We start with a nanobody that has no settled place on its target, a GTP pyrophosphokinase from Gammaproteobacteria: the modelling cannot say with confidence how the two fit together. Every structure and verdict here is a computed view of the interface, and none comes from the bench.

The target, possibly a single domain of the enzyme: MYLFESLNQLIQNYLPEDQIKRLRQAYLVARDAHEGQTRSSGEPYITHPVAVACILAEMKLDYETLMAALLHDVIEDTPATYQDMEQLFGKSVAELVEGCRNLISSSSAIRKRRRPKTFAK

The starting nanobody: QWQLVESGGGLVQAGGSLRLSCTASGFTGSIFEMGWYRQTAGNEREWVAFIFSDGLTLYADSVKGRFTISRDNAKNTVYLQMNSLKPEDTAVYYCATSAEDDVDGRSWGQGTPVTVSS

Backbone model:
């Protein structure tokens, strides 16, 4: 199961501790924002963005790109907003999160037809 | 290891206020993150607010401007001040925490019911 420790093992080799702390914060934000959401496999939804981030970390991409991968569905699929991302992580990361939605969607051509757009009850 | 003890729930009229508390006892270790969540019958649990050890906070859009999360490090306690309560805020409220050195582990409180009557 892809959780933060899977990503942590990959990034300890090339990222400084202050960037790892920021990624840990991004993970917790994404995990909590996706609370109660599950994949079709039954796993917590957070395992999806962590798996994406791990692929990017194997390519040694920068920490802002990894943060955007962790957060890429948060604005679209949760009650968290663009302003929340900007307040927590800065304008650069917030803009990447907005753009990363298109990048992830374009590369896979995936449609999210089975999950509600927001925390629908 | 550690225990989370929640308090402050109850019955309140719409427009009223409640203050929830969550105290972590038995904790002797690293800095951790704490948050509040809520759940209504038949629905999935949703986050409400959280606070990081460095003071950063985040709120669900439905509670922004009405709820305030804070912490008292001397008491290992997190508070949720809930103002301008609405009937849709009725839920069981849970506190949860993660240790900084094991963010994949999460400890939960037992929950404190909040009922907001109109």
């Amino acid at each position: 199961m892809y959780l933060f420790e899977s990503l942590n093992q990959l990034i300890q080799n090339y990222l400084p501790e202050d960037q790892i702390k920021r990624l840990r914060q991004a993970y917790l934000v994404a995990r909590d924002a996706h609370e109660g959401q599950t994949r079709s496999s039954g796993e917590p939804y957070i395992t999806h963005p962590v798996a994406v981030a791990c692929i990017l970390a194997e390519m040694k991409l920068d920490y802002e790109t990894l943060m955007a991968a962790l957060l890429h569905d948060v604005i679209e699929d949760t009650p968290a907003t663009y302003q929340d991302m900007e307040q927590l992580f800065g304008k650069s990361v917030a803009e990447l999160v907005e753009g990363c939605r298109n990048l992830i969607s374009s590369s896979s051509a995936i449609r999210k037809r089975r999950r509600p757009k927001t925390f629908a009850k | 290891q550690w225990q989370l003890v929640e308090s402050g729930g109850g019955l309140v009229q719409a427009g009223g206020s409640l203050r929830l508390s969550c105290t972590a006892s038995g904790f002797t270790g690293s800095i951790f993150e704490m948050g509040w969540y809520r759940q209504t019958a038949g629905n999935e649990r949703e986050w409400v607010a959280f606070i990081f050890s460095d003071g950063l906070t985040l709120y669900a859009d439905s509670v922004k401007g009405r709820f305030t999360i804070s912490r008292d490090n001397a008491k290992n306690t997190v508070y949720l001040q809930m103002n301008s309560l609405k009937p849709e805020d009725t839920a069981v409220y849970y506190c949860a925490t993660s240790a900084e050195d094991d963010v994949d582990g999460r400890s939960w409180g037992q929950g404190t019911p909040v009922t907001v009557s109109s």

Residues are numbered sequentially along each chain, without an antibody numbering scheme. Each trial makes one swap in the baseline, the best design so far, and is judged against it.

Take E100W, which replaces an acid in the binder's CDR3 loop with a large aromatic. E100 has no contacts we can trust. Is this variant worse at binding than the baseline?

Prediction: Yes, it is worse. The nanobody's placement remains uncertain, so contacts cannot tell us why.

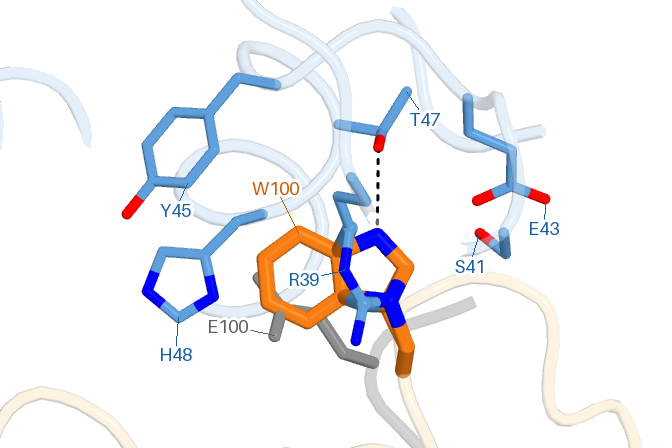
E100W near target R39, S41, E43, Y45, T47 and H48, with the old binder laid onto the new pose, the old side chain gray, the new one orange and target residues blue. Only one of the repeated predictions is pictured each time, with dashes for its possible hydrogen bonds; only those that persist from model to model count as bonds in the text.

T28I trades a small polar side chain in CDR1, also without a known partner, for a hydrophobic one. What does it do to the strength of the complex?

Prediction: It weakens it. Again there is no dependable structure to explain the result, and the binder keeps T28.

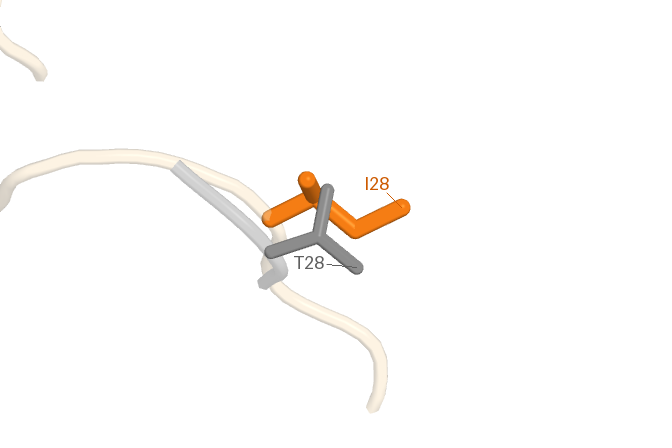
T28I, with the old binder laid onto the new pose and no target residue near enough to draw.

E100D keeps the charge of the unplaced CDR3 glutamate but shortens it by one carbon. Would that hurt the binder's grip?

Prediction: Yes, it would weaken binding. The complex is still ill-defined and the cause unclear, and the starting design remains the baseline.

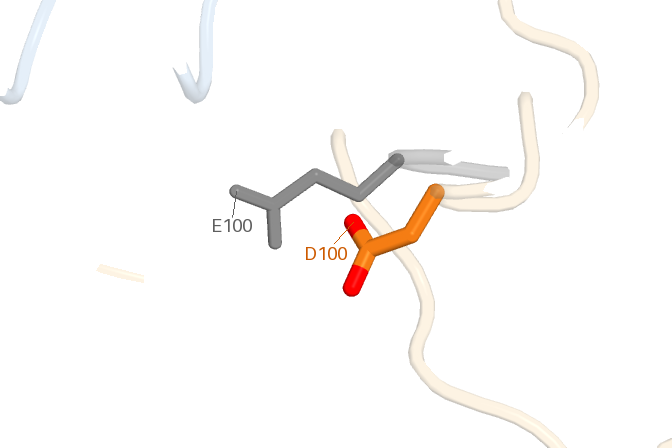
E100D, with the old binder overlaid on the new pose and no target residue within drawing range.

S98T adds a methyl group to a CDR3 serine whose contacts are likewise unknown. Does this variant bind less well than the baseline?

Prediction: No, it binds better, and S98T is carried forward. The nanobody now takes a definite position, with T98 resting against target L28 and hydrogen bonding to target R31, both on a helix. Threonine plausibly suits this spot because it offers a methyl to the leucine while remaining small and polar beside the arginine.

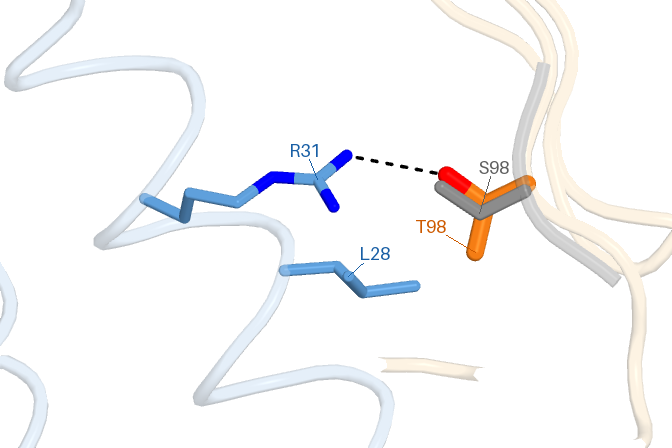
S98T with target L28 and R31.

T98Y keeps a hydroxyl at that position but mounts it on a large ring. What does this do to a complex in which T98 touches target L28 and R31?

Prediction: It weakens it greatly, and the binder can no longer be placed reliably. The ring is probably too large for the space threonine occupies.

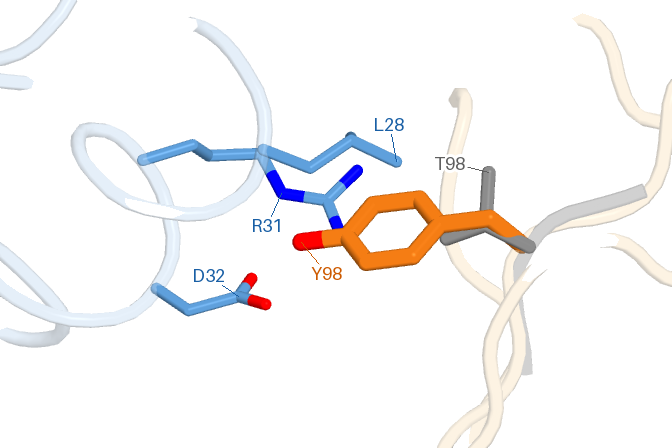
T98Y laid onto the earlier design's pose, with target L28, R31 and D32.

In CDR2, the binder's F50 lies against target V29 and D32. F50Y adds a hydroxyl to the tip of its ring. Would that loosen the binder's hold?

Prediction: Yes, severely. No clear binding arrangement survives. One possible reason is that the hydroxyl lengthens an already bulky, rigid side chain and crowds the target helix.

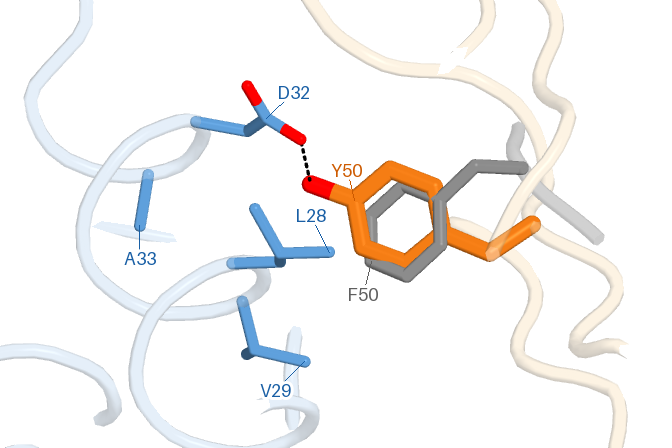
F50Y with target L28, V29, D32 and A33.

The binder's E33, in CDR1, touches target L28 and forms a salt bridge with R31, while sitting near the like charge of target D32. E33L removes both the attraction and the repulsion. Is this variant a poorer binder than the baseline?

Prediction: Yes, far poorer, and its placement becomes uncertain. The salt bridge seems to be worth more than any relief from the neighboring acid, so E33 stays.

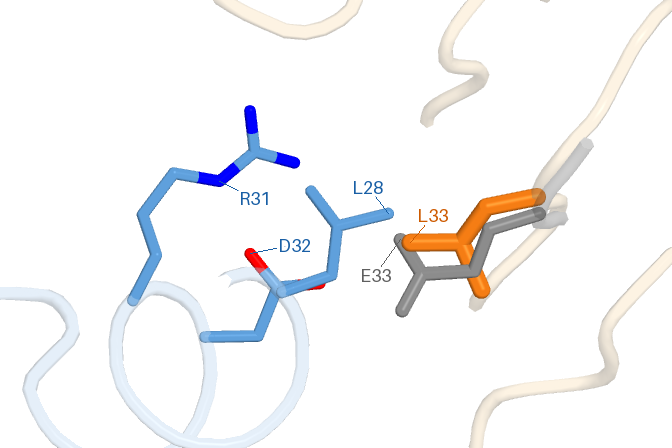
E33L with target L28, R31 and D32.

D104, in the binder's CDR3, nestles against target L3 and F4, and hydrogen bonds to Y27 and the backbone of F4 and E5. D104L puts a nonpolar group of similar shape there. What happens to the strength of the complex?

Prediction: It falls sharply, leaving no trustworthy structure. Backbone amides at the start of a helix often welcome a carboxylate, and leucine's side chain cannot accept their hydrogen bonds. That likely costs the loop an anchor.

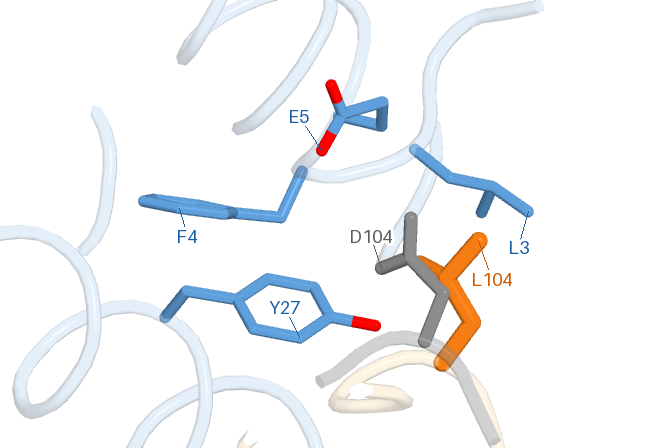
D104L with target L3, F4, E5 and Y27.

T98W puts the largest aromatic side chain where the binder's threonine meets target L28 and R31. Would it hurt the grip?

Prediction: Yes, it would weaken binding greatly. As with tyrosine, the nanobody loses its defined position, which supports the idea that room here is limited.

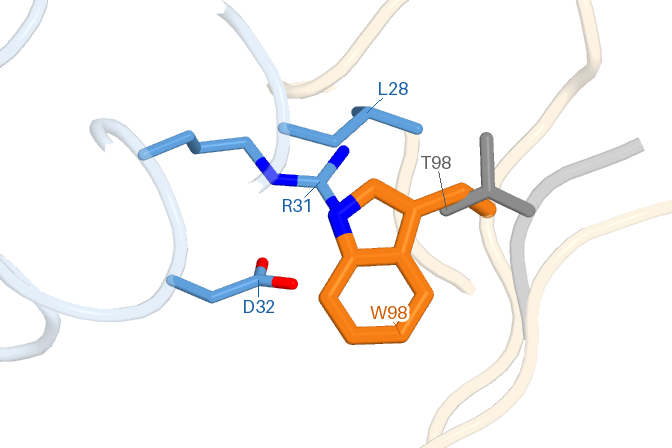
T98W laid onto the earlier design's pose, with target L28, R31 and D32.

The binder's L56, in CDR2, leans on target L88. L56G removes its side chain altogether. Is this variant worse at binding than the baseline?

Prediction: No, it is better, and L56G joins S98T in the baseline. G56 only grazes target L88, binder F50 loses touch with target V29, and binder D54 gives up a hydrogen bond to target Q25. These losses do not explain a gain. Glycine may let the loop turn with less strain, but that is conjecture.

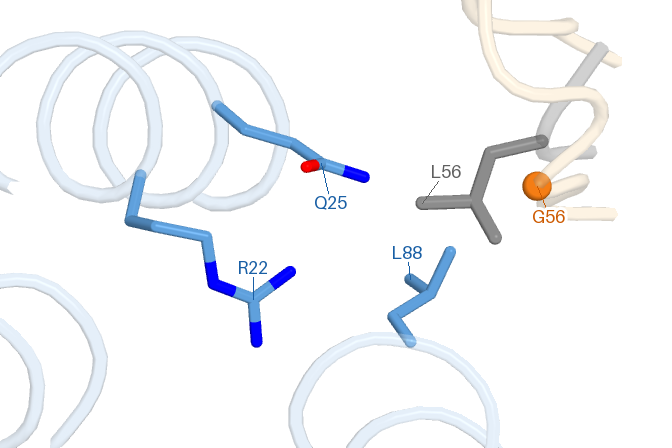
L56G with target R22, Q25 and L88.

R106, in the binder's CDR3, forms a salt bridge with target E35 and lies against target R31 despite their shared positive charge. R106Y makes it neutral and aromatic. What does that do to the complex?

Prediction: It weakens it greatly. Y106 still touches target R31 and now hydrogen bonds to D32. Elsewhere, binder Y37 gains packing and a hydrogen bond with target D32, the latter to its backbone, and binder W108 reaches target E35. Apparently these additions cannot make up for the lost salt bridge.

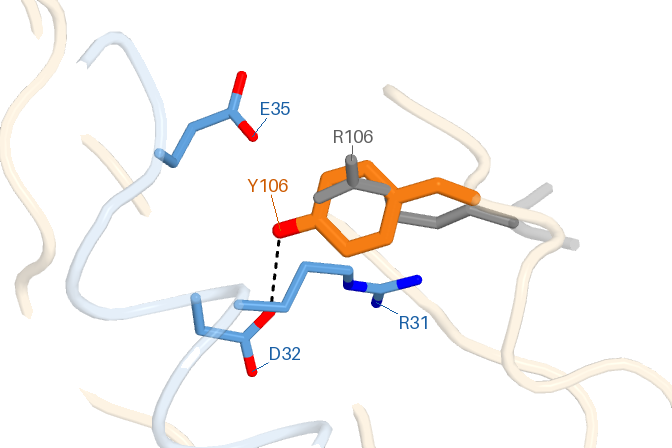
R106Y with target R31, D32 and E35.

T98F tries a ring with no polar group in place of the threonine that touches target L28 and hydrogen bonds to R31. Would the binder's hold suffer?

Prediction: Yes, badly, and the modelling no longer settles on a placement. Polar and nonpolar rings fare alike here, so bulk is the likeliest shared problem.

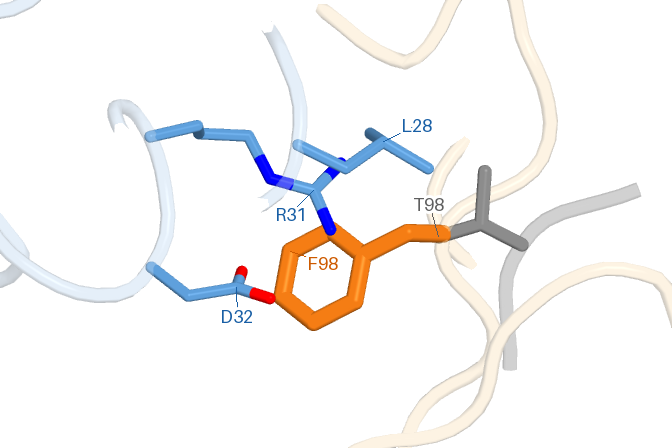
T98F laid onto the earlier design's pose, with target L28, R31 and D32.

The binder's V103, in CDR3, sits among target F4, R24 and Y27, and its backbone hydrogen bonds to target R31. V103P locks that backbone into a ring. Does this variant bind less well than the baseline?

Prediction: Yes, it is worse. P103 keeps the hydrogen bond and the contacts with target F4 and R24, but no longer reaches Y27. The missing packing, perhaps together with a stiffer loop, could account for the drop.

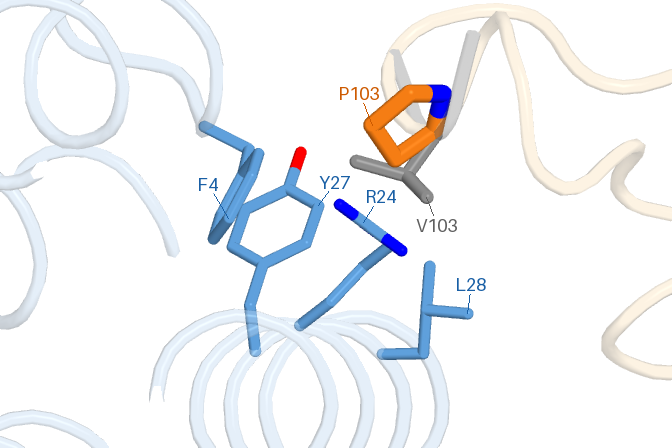
V103P with target F4, R24, Y27 and L28.

In the present baseline, the binder's E100 forms a salt bridge with target K21. What does E100D do to the strength of the complex in this setting?

Prediction: It weakens it greatly. D100 makes no consistent contact with the target, and the nanobody shifts position. Aspartate has the same charge but appears too short to reach the lysine.

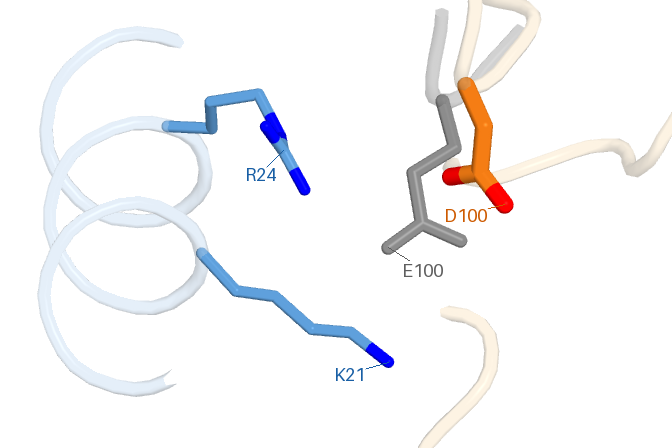
E100D with target K21 and R24.

Consider T98Y with glycine now at binder position 56. T98 still contacts target L28 and R31. Would tyrosine hurt the grip in this background?

Prediction: Yes, by a wide margin, and the binding geometry is again unresolved. The change in CDR2 does not seem to have made room for a ring.

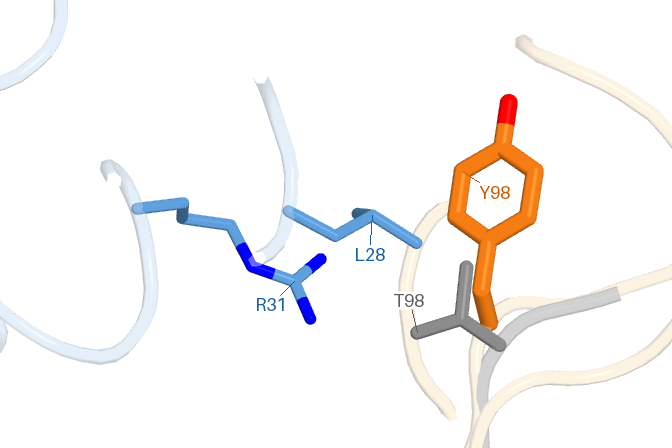
T98Y overlaid on the earlier design's pose, with target L28 and R31.

D104E adds one carbon to the binder's aspartate, which touches target L3 and F4 and bonds to Y27 and the backbone of F4 and E5. Is this variant a poorer binder than the baseline?

Prediction: Yes, far poorer. E104 still hydrogen bonds to target Y27 and the F4 backbone, but loses the bond to E5, and now lies against L3 and Y27. Together with the leucine result, this suggests that the site needs a carboxylate held at just the distance aspartate provides.

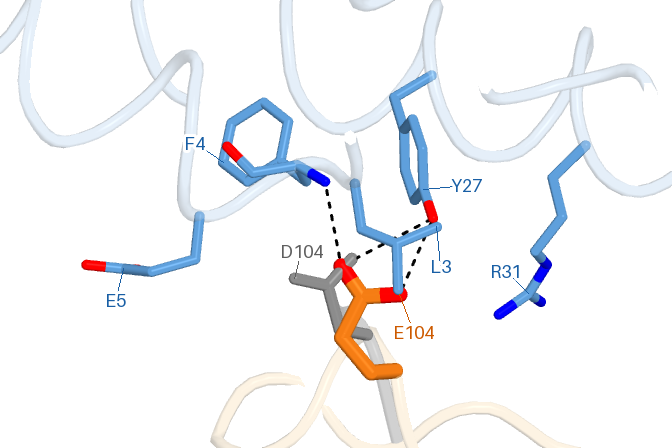
D104E with target L3, F4, E5, Y27 and R31.

The binder's F50 now touches only target D32. F50M exchanges its rigid ring for a flexible hydrophobic chain. What does that do to the complex?

Prediction: It strengthens it, and the swap is kept. M50 spreads across target L28, V29 and D32. In the binder's framework, Y37 gains a hydrogen bond to target R31 and contact with D32, and D61 meets target P79, although binder V103 loses its backbone bond to R31. Methionine probably molds to the helix better than either aromatic ring, letting the framework settle closer.

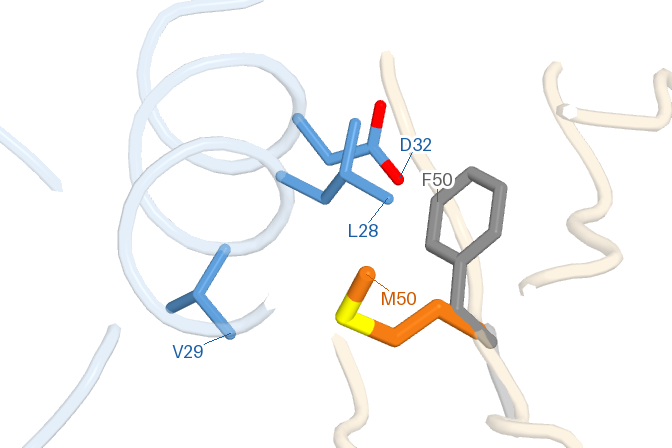
F50M with target L28, V29 and D32.

The best design of the series is F50M + L56G + S98T. It is predicted to bind far better than the start, through a confidently modelled interface.

Its sequence: QWQLVESGGGLVQAGGSLRLSCTASGFTGSIFEMGWYRQTAGNEREWVAMIFSDGGTLYADSVKGRFTISRDNAKNTVYLQMNSLKPEDTAVYYCATTAEDDVDGRSWGQGTPVTVSS

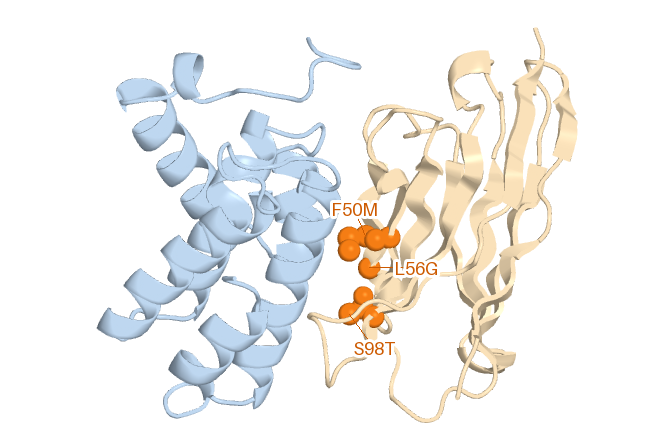
The whole final complex, with the target pale blue, the binder pale orange and the side chains that differ from the start as orange spheres.

So what does this target want from a binder? The predictions favor hydrophobic cover for the helical face around target L28 and V29. On the binder, that means a compact threonine at 98, also bonding to target R31, and a pliable methionine at 50. Binder F32, F52 and L58 extend this cover in the model, though no trial tests them. Valine is preferred to proline at binder position 103, where it reaches target Y27, and glycine to leucine at 56, for reasons the contacts leave open.

Around that patch, the predictions favor charged side chains of matching reach: binder E33 for target R31, binder E100 for target K21, binder R106 for target D32 and E35, and binder D104 for target Y27 and the backbone of F4 and E5. They argue against aromatic rings at binder position 98, tyrosine at 50, and trading the charges at 33, 104 or 106 for hydrophobic or aromatic groups. They also warn against treating aspartate and glutamate as interchangeable, since at binder positions 100 and 104 a single carbon makes a large difference to expected binding.